# Tuning an antibody Fv against acylphosphatase

A loop proline, surrounded by antibody light-chain residues, is the landmark of this site on an acylphosphatase from Halomonadaceae. The heavy chain of the starting Fv covers a histidine-bearing strand and an acidic loop. Every structure and binding outcome here is computed, and none is measured.

Target sequence: MRYMQARVIGHVQGVGFRQATAQRARELDVVGYARNCDDGSVEVGMAGSDDNVTTLIDWLETGSPSSRVDQVTSEEIAPQQWSDFQTG

Starting Fv: VH: QVQLVQSGAEVKKPGASVKVSCKASGYTFTGQVINWVRQAPGQGLEWMGWILPYYGYTDYAQKVQGRVTMTADTSTSTAYMDLRSLRSDDTAVYYCARDEDNDNDIDVAVWGQGTTVTVSS VL: DIVMTQTPLSLSVTPGQPASISCKSSQSLDDEYGNTFLYWYLQKPGQPPQLLIYEISNRFSGVPDRFSGSGSGTDFTLKISRVEAEDVGIYYCMQILKGRWTFGQGTKVEIK

Predicted starting complex, target first:
Amino acid sequence: MRYMQARVIGHVQGVGFRQATAQRARELDVVGYARNCDDGSVEVGMAGSDDNVTTLIDWLETGSPSSRVDQVTSEEIAPQQWSDFQTG
Amino acid sequence: QVQLVQSGAEVKKPGASVKVSCKASGYTFTGQVINWVRQAPGQGLEWMGWILPYYGYTDYAQKVQGRVTMTADTSTSTAYMDLRSLRSDDTAVYYCARDEDNDNDIDVAVWGQGTTVTVSS
Amino acid sequence: DIVMTQTPLSLSVTPGQPASISCKSSQSLDDEYGNTFLYWYLQKPGQPPQLLIYEISNRFSGVPDRFSGSGSGTDFTLKISRVEAEDVGIYYCMQILKGRWTFGQGTKVEIK
Repeated sequence: MRYMQARVIGHVQGVGFRQATAQRARELDVVGYARNCDDGSVEVGMAGSDDNVTTLIDWLETGSPSSRVDQVTSEEIAPQQWSDFQTG
Repeated sequence: QVQLVQSGAEVKKPGASVKVSCKASGYTFTGQVINWVRQAPGQGLEWMGWILPYYGYTDYAQKVQGRVTMTADTSTSTAYMDLRSLRSDDTAVYYCARDEDNDNDIDVAVWGQGTTVTVSS
Repeated sequence: DIVMTQTPLSLSVTPGQPASISCKSSQSLDDEYGNTFLYWYLQKPGQPPQLLIYEISNRFSGVPDRFSGSGSGTDFTLKISRVEAEDVGIYYCMQILKGRWTFGQGTKVEIK
């Protein structure tokens, strides 16, 4: 089980980005969250297999069709107690 | 309540520049992209670009690329659109608008009142 | 860039009669996540545009139920079941792709 947090920067709020992230995460059996930040970025918490978390992070570089992703940074985080993938 | 209040009308000569301001209130200014849209007399709406205020990231419509600069001042919650090398076909009403992704509501854009820019020789 | 084409460009409608406006995109607006970011705006004379419909068919807060949106893929329709004097103005469809907005040319609706 790998625990990662990403910060996604761009035109990523108001364009269905969190919903698309949640759908992709569920397809990959990744649990966690996606939430809008006050600076216009989206923070994404992820827990899953090494391969599936890596795949989700790679997807975040592109994001949903209506979004424009300019930068993704990520870091490993301490284990978390998530049971599903939440937006908000 | 969310409001976008724009600067007053401008009259310019060809070759000059104009800087339109858009002061935001009622929300966290840094959390929302500001779009700029213009409308020439008797014409349709034309998207010009957006700015992400906190990071200063922008994207511009191809038609105005190279002539426009969008900026934001987070200390005054004000976005700016600076259009250079004005031509008569830049005569238009210029609007700022914001959009918002809300998990339960997708609120599209509060619009400013518009700023008339007239370019005439 | 994507092109949004509205028809007709002008409508003259007897009060109380229906109106229908078509918007066609140059490529499918359906995304693989179940979203279609297709919007309808009304611009009344002398006013900024105002949102009527978001995501094809959802009425924005305060919009009368005589307005309805439908469609998928490349073909979208705004219907006004009974046109009233306050509905006069220019109607625009708009889409969002990679943060970029594209408007249709507008449809002017008048009362005859």

Numbering runs sequentially along each chain. Antibody residues are labelled heavy-chain or light-chain, and unlabelled ones, like the proline P65, belong to the target. Each candidate is compared with the parent sequence, the best design so far.

## Candidate 1

The heavy-chain swaps are Y to I at position 54, Y to R at 55 and D to E at 99. Both tyrosines lie against target D39, the second also hydrogen-bonding to it and touching I9, while the aspartate hydrogen-bonds to H11. Predicted affinity decreases sharply. No reliable pose emerges, so contacts cannot explain why.

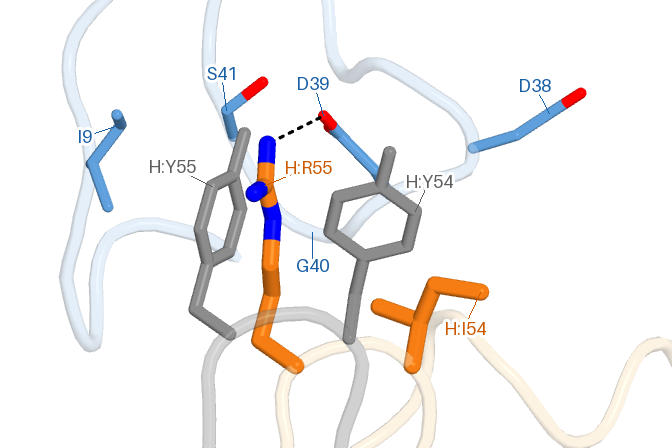
Heavy-chain Y to I at 54 and Y to R at 55 near target I9 and D39, with old side chains gray, new ones orange and target residues blue. Each close-up shows one of several predicted models, with close polar atoms joined by dashes; the text counts only contacts that most of the models share.

## Candidate 2

Heavy-chain D to L at position 99 replaces the aspartate that hydrogen-bonds to H11. The swap is predicted to improve binding and joins the parent sequence. The leucine only grazes G14, and light-chain hydrogen bonds to Q19 and Q23 disappear. The contacts show no obvious gain, so perhaps stripping water from the aspartate costs more than its bond repays.

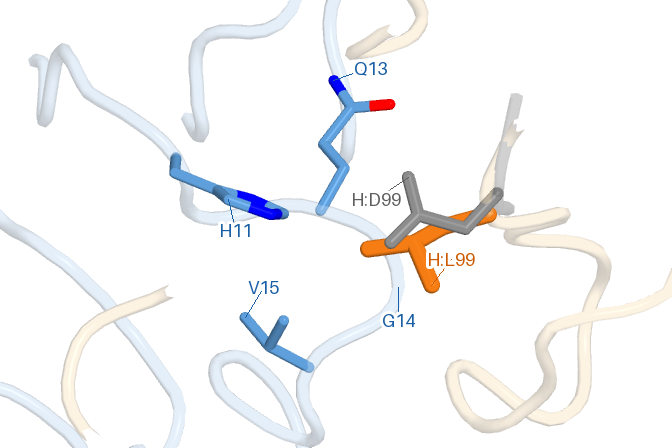
Heavy-chain D to L at 99, near target H11 and G14.

## Candidate 3

The heavy chain takes Y to L at position 55, L to I at 99 and D to K at 101. The tyrosine meets I9 and D39, and the other two touch G14. The modelled interaction gets weaker. Lysine still reaches G14, isoleucine makes no lasting contact, and leucine keeps the tyrosine's neighbours without its D39 hydrogen bond, one possible cause.

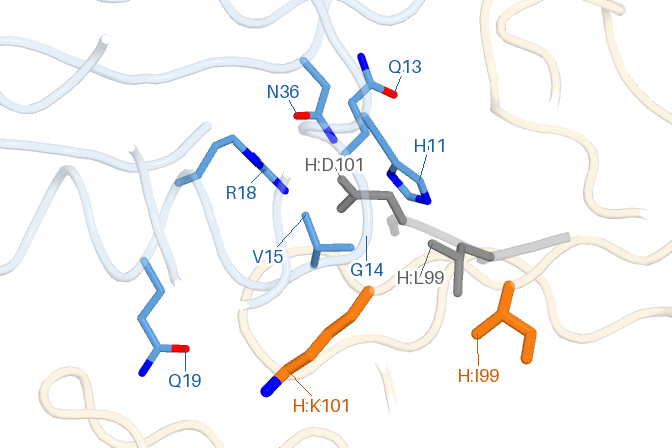
Heavy-chain L to I at 99 and D to K at 101, around target G14.

## Candidate 4

Heavy-chain A to M at position 109 accompanies light-chain N to Y at 35. Neither old residue has a stable target contact in the parent sequence. Predicted affinity is essentially unchanged, and neither swap is kept. The tyrosine rests on Q19, apparently to little benefit, while the methionine finds no partner.

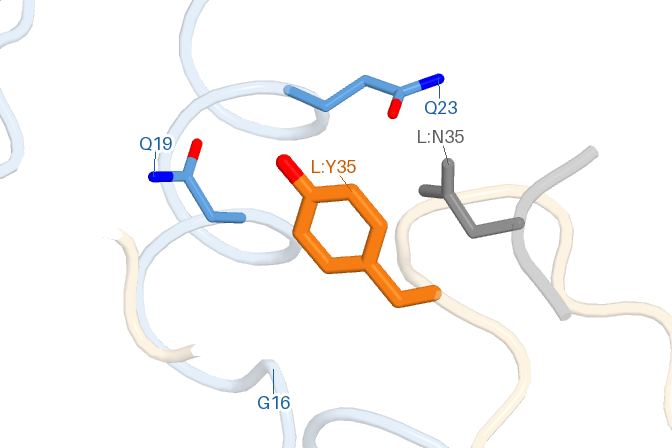
Light-chain N to Y at 35, near target Q19 and Q23.

## Candidate 5

Light-chain I to N at position 96 alters a residue that sits against S66 and hydrogen-bonds to it through its own backbone. This candidate is inferior by the score. The asparagine lets go of the target, and light-chain F37 loses G16. The branched hydrophobic side chain probably helps hold this region in place.

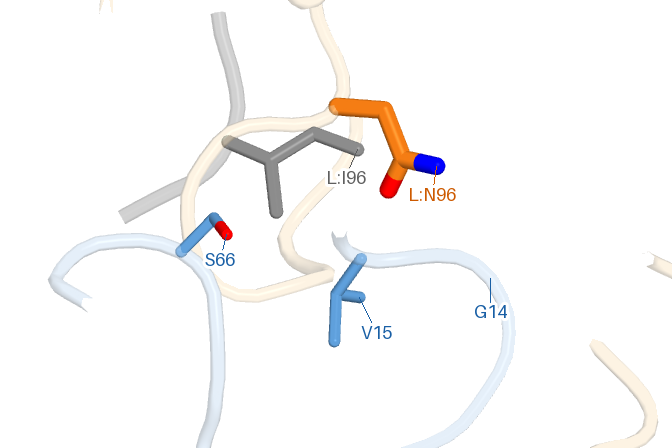
Light-chain I to N at 96, near target V15 and S66.

## Candidate 6

The heavy-chain swaps are V to L at position 33, against H11; Y to I at 55, against I9 and D39; and I to V at 106, which has no steady partner. Together they are predicted to impair binding severely. Contact with H11 and I9 survives, but position 55 loses D39 and heavy-chain L52 loses G10. Those losses may outweigh the regained light-chain bonds to Q19 and Q23.

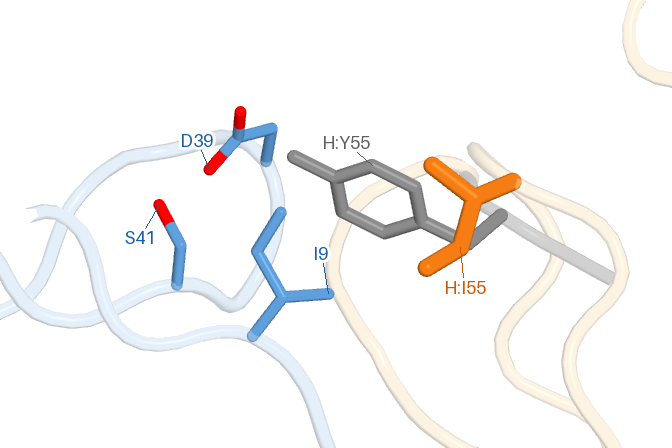
Heavy-chain Y to I at 55, near target I9 and D39.

## Candidate 7

Light-chain I to V at position 96 and G to S at 99 both change residues whose backbones bond to S66. Predicted affinity decreases. Serine keeps its backbone bond and adds a hydrogen bond to H11, but valine only brushes S66. As in candidate 5, a looser hold at position 96 is a plausible cause.

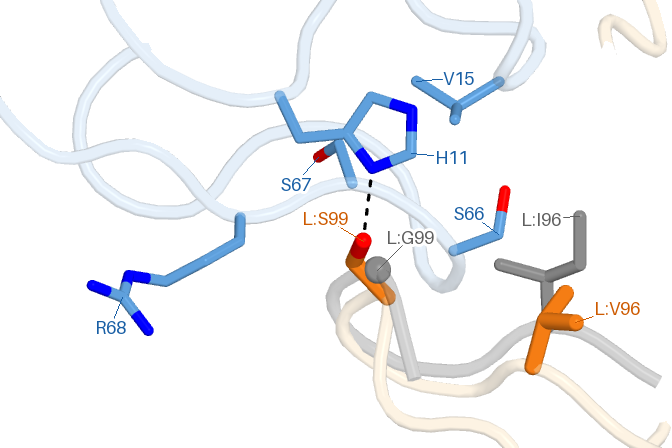
Light-chain I to V at 96 and G to S at 99, near target H11 and S66.

## Candidate 8

Heavy-chain V to H at position 33 and Y to M at 55 come with light-chain D to Y at 31. The valine touches H11, the old tyrosine I9 and D39, and the aspartate P65. The modelled interaction gets much weaker. H11 and P65 stay covered, but methionine disengages, and heavy-chain L52 and Y57 lose contacts too. That suggests their shared loop loosens, though no swap is isolated.

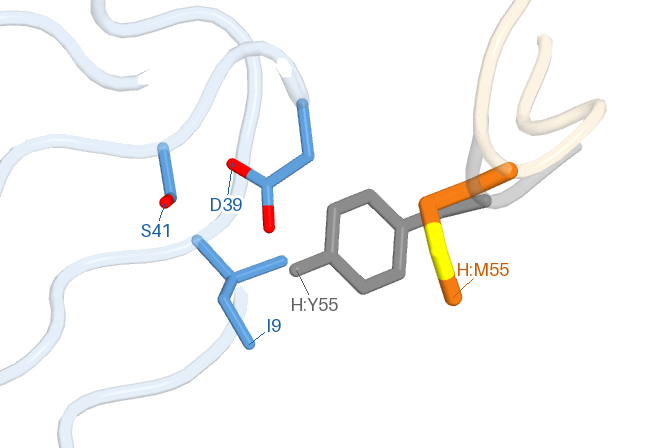
Heavy-chain Y to M at 55, near target I9 and D39.

## Candidate 9

The light chain takes G to S at position 34, which has no stable contact, and L to F at 97, which leans on P65. Predicted affinity increases greatly, and both swaps are carried forward. Phenylalanine lies on P65, serine skims G16, A20, S64 and P65, and light-chain Y33 gains a hydrogen bond to R24. Aromatic rings stack well on proline, but either swap could be responsible. Light-chain E32 now sits near the like charge of target E27.

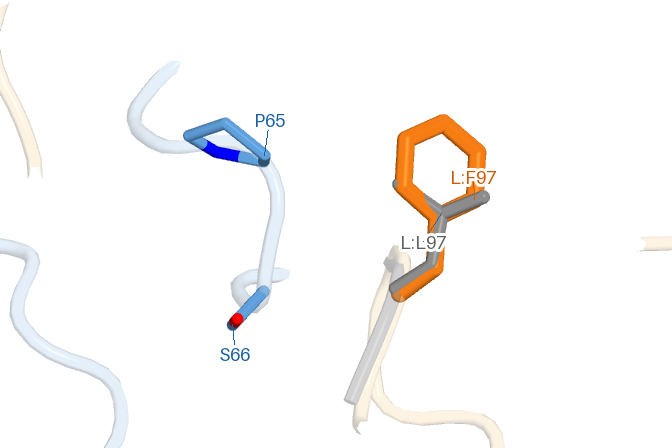
Light-chain L to F at 97, near target P65 and S66.

## Candidate 10

Heavy-chain N to E at position 102 is paired with light-chain F to Q at 37. The asparagine lightly touches G14 and R18, and the phenylalanine covers V15, G16 and S66. The candidate is about level by the score, so the parent sequence stands. Glutamate merely grazes R18, while glutamine keeps V15 and S66. New contacts elsewhere may offset losing G16.

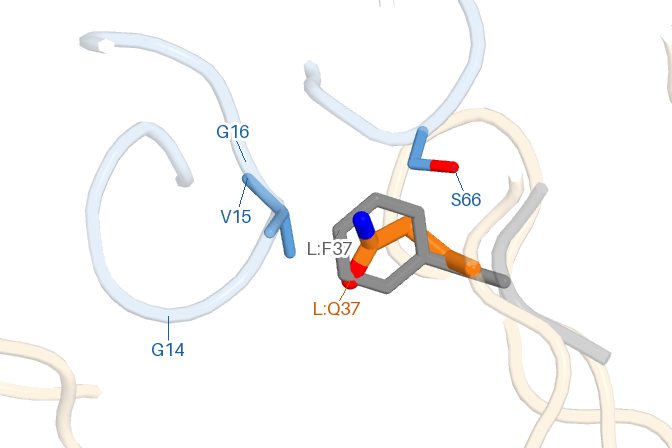
Light-chain F to Q at 37, near target V15, G16 and S66.

## Candidate 11

Heavy-chain Y to I at position 57 and N to E at 102 join light-chain E to K at 32. The tyrosine rests on I9 and D70, the asparagine brushes G14 and R18, and the old glutamate faces E27. The modelled interaction gets stronger, and all three enter the parent sequence.

Isoleucine settles on G10. The new glutamate forms a salt bridge with R18 and hydrogen-bonds to N36 and the G14 backbone. Lysine turns a likely repulsion from E27 into a salt bridge, an appealing explanation, although the swaps are not separated here.

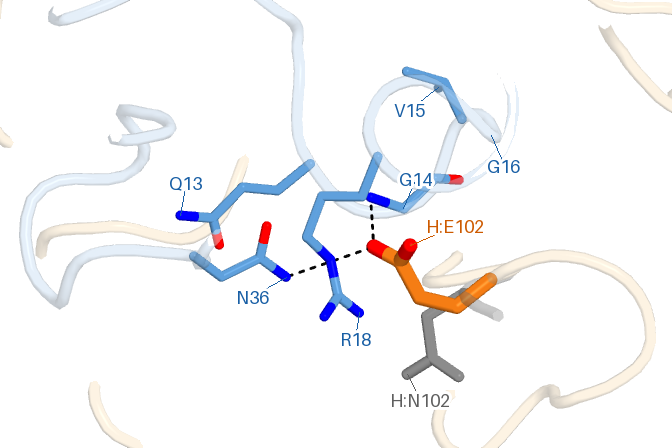
Heavy-chain N to E at 102, near target G14, R18 and N36.

## Candidate 12

Heavy-chain Y to D at position 55 replaces the ring on I9 and D39, and light-chain G to Y at 99 replaces a backbone partner of S66. The result is far inferior by the score. With no trustworthy pose, charge repulsion at D39 and crowding near S66 remain guesses.

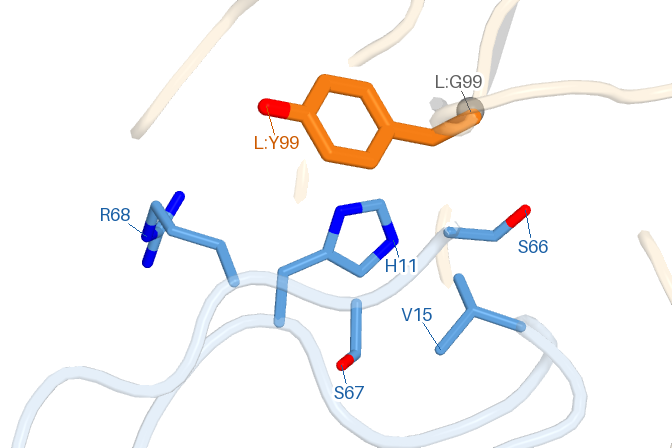
Light-chain G to Y at 99 near target H11 and S66, with the old binder laid onto the new pose.

## Candidate 13

Heavy-chain I to L at position 57 reshapes the side chain on G10. Predicted affinity holds steady, and isoleucine stays. Leucine touches D70 instead, suggesting some freedom in how this position packs.

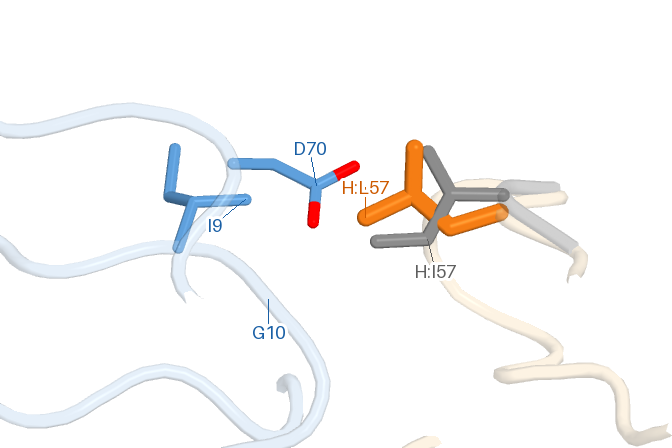
Heavy-chain I to L at 57, near target G10 and D70.

## Candidate 14

Heavy-chain E to N at position 102 reverts the glutamate bonded to G14, R18 and N36. The modelled interaction is about as strong, and the parent sequence keeps glutamate. Asparagine just hydrogen-bonds to R18. The richer network therefore seems to add little, and candidate 11 probably owes its gain to one or both of its other swaps.

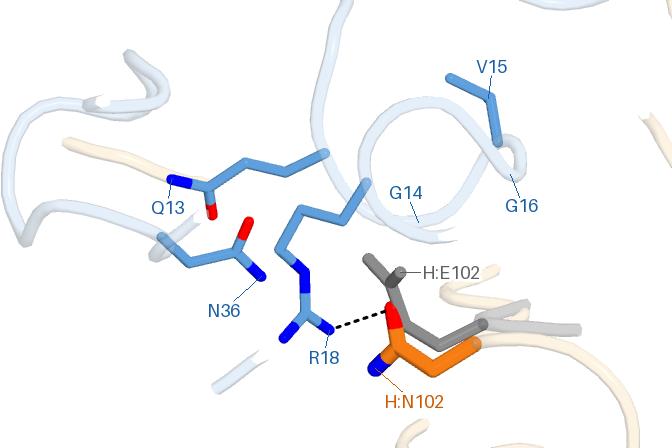
Heavy-chain E to N at 102, near target G14, R18 and N36.

## Candidate 15

Heavy-chain Y to D at position 55 now comes alone, removing the ring on I9 and D39 and its hydrogen bond to the latter. This is predicted to impair binding. Aspartate makes no lasting contact, and heavy-chain I57 and T58 lose G10 and R68 respectively. A short acid probably cannot fill the ring's place and may be repelled by D39.

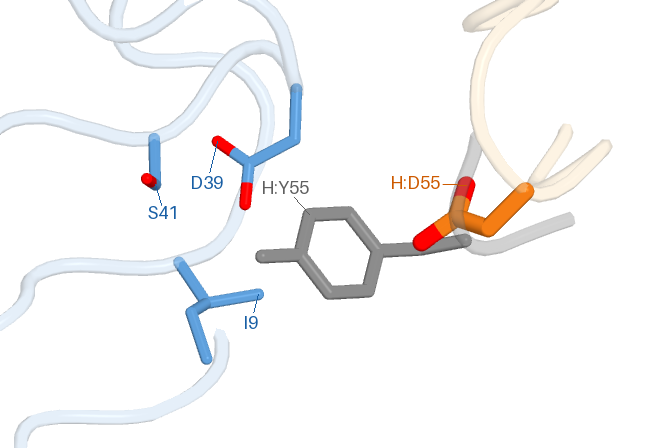
Heavy-chain Y to D at 55, near target I9 and D39.

## Candidate 16

Heavy-chain G to L at position 31 and L to Y at 52 accompany light-chain F to S at 97. The glycine bonds backbone to backbone with D38, the old leucine skims G10, D39 and G40, and the phenylalanine covers P65. Predicted affinity decreases steeply. Tyrosine gains hydrogen bonds to the backbone of D39, G40 and S41, but the D38 bond vanishes and serine scarcely reaches P65. Either loss could outweigh the additions.

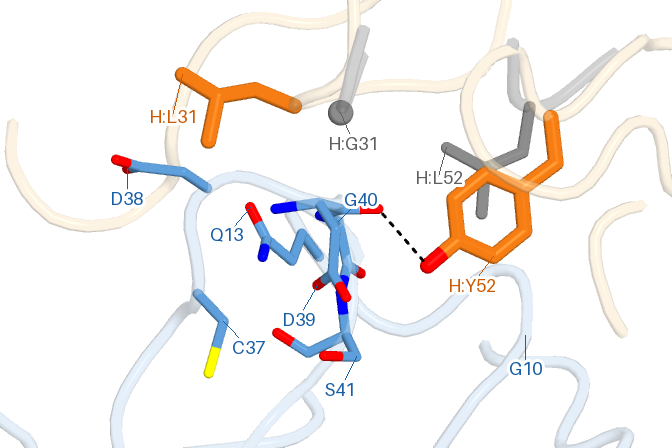
Heavy-chain G to L at 31 and L to Y at 52, near target D38, D39 and G40.

## The best design and what this target wants

Candidate 11 is the best overall, far superior to the start by the score, and its predicted interface is confident. It carries heavy-chain I57, L99 and E102, and light-chain K32, S34 and F97.

Final Fv: VH: QVQLVQSGAEVKKPGASVKVSCKASGYTFTGQVINWVRQAPGQGLEWMGWILPYYGITDYAQKVQGRVTMTADTSTSTAYMDLRSLRSDDTAVYYCARLEDEDNDIDVAVWGQGTTVTVSS VL: DIVMTQTPLSLSVTPGQPASISCKSSQSLDDKYSNTFLYWYLQKPGQPPQLLIYEISNRFSGVPDRFSGSGSGTDFTLKISRVEAEDVGIYYCMQIFKGRWTFGQGTKVEIK

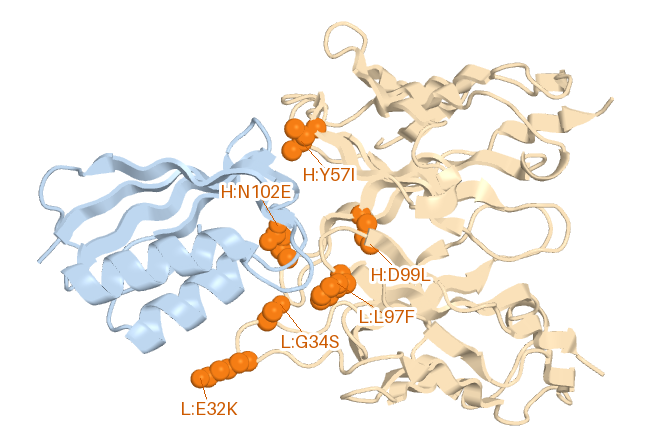
The final complex, with the target pale blue, the binder pale orange and side chains that differ from the start as orange spheres.

On the heavy chain, the predictions favor tyrosine at position 55, spanning I9 and D39. Every candidate replacing it fares worse, although only aspartate is tried alone. They prefer leucine to aspartate at 99, and accept isoleucine or leucine at 57 and glutamate or asparagine at 102. Heavy-chain G31 on D38, and heavy-chain V33, W50 and D59 around H11 and R68, also support the modelled interface, though none is tested singly.

On the light chain, they favor isoleucine at 96 against S66. With less certainty, because the swaps come in groups, they favor phenylalanine at 97 on P65, serine at 34, lysine at 32 opposite E27, and keeping glycine at 99.

The predictions argue against an acid at heavy-chain 55, a smaller or polar side chain at light-chain 96, and trading established packing or backbone bonds for extra hydrogen bonds elsewhere.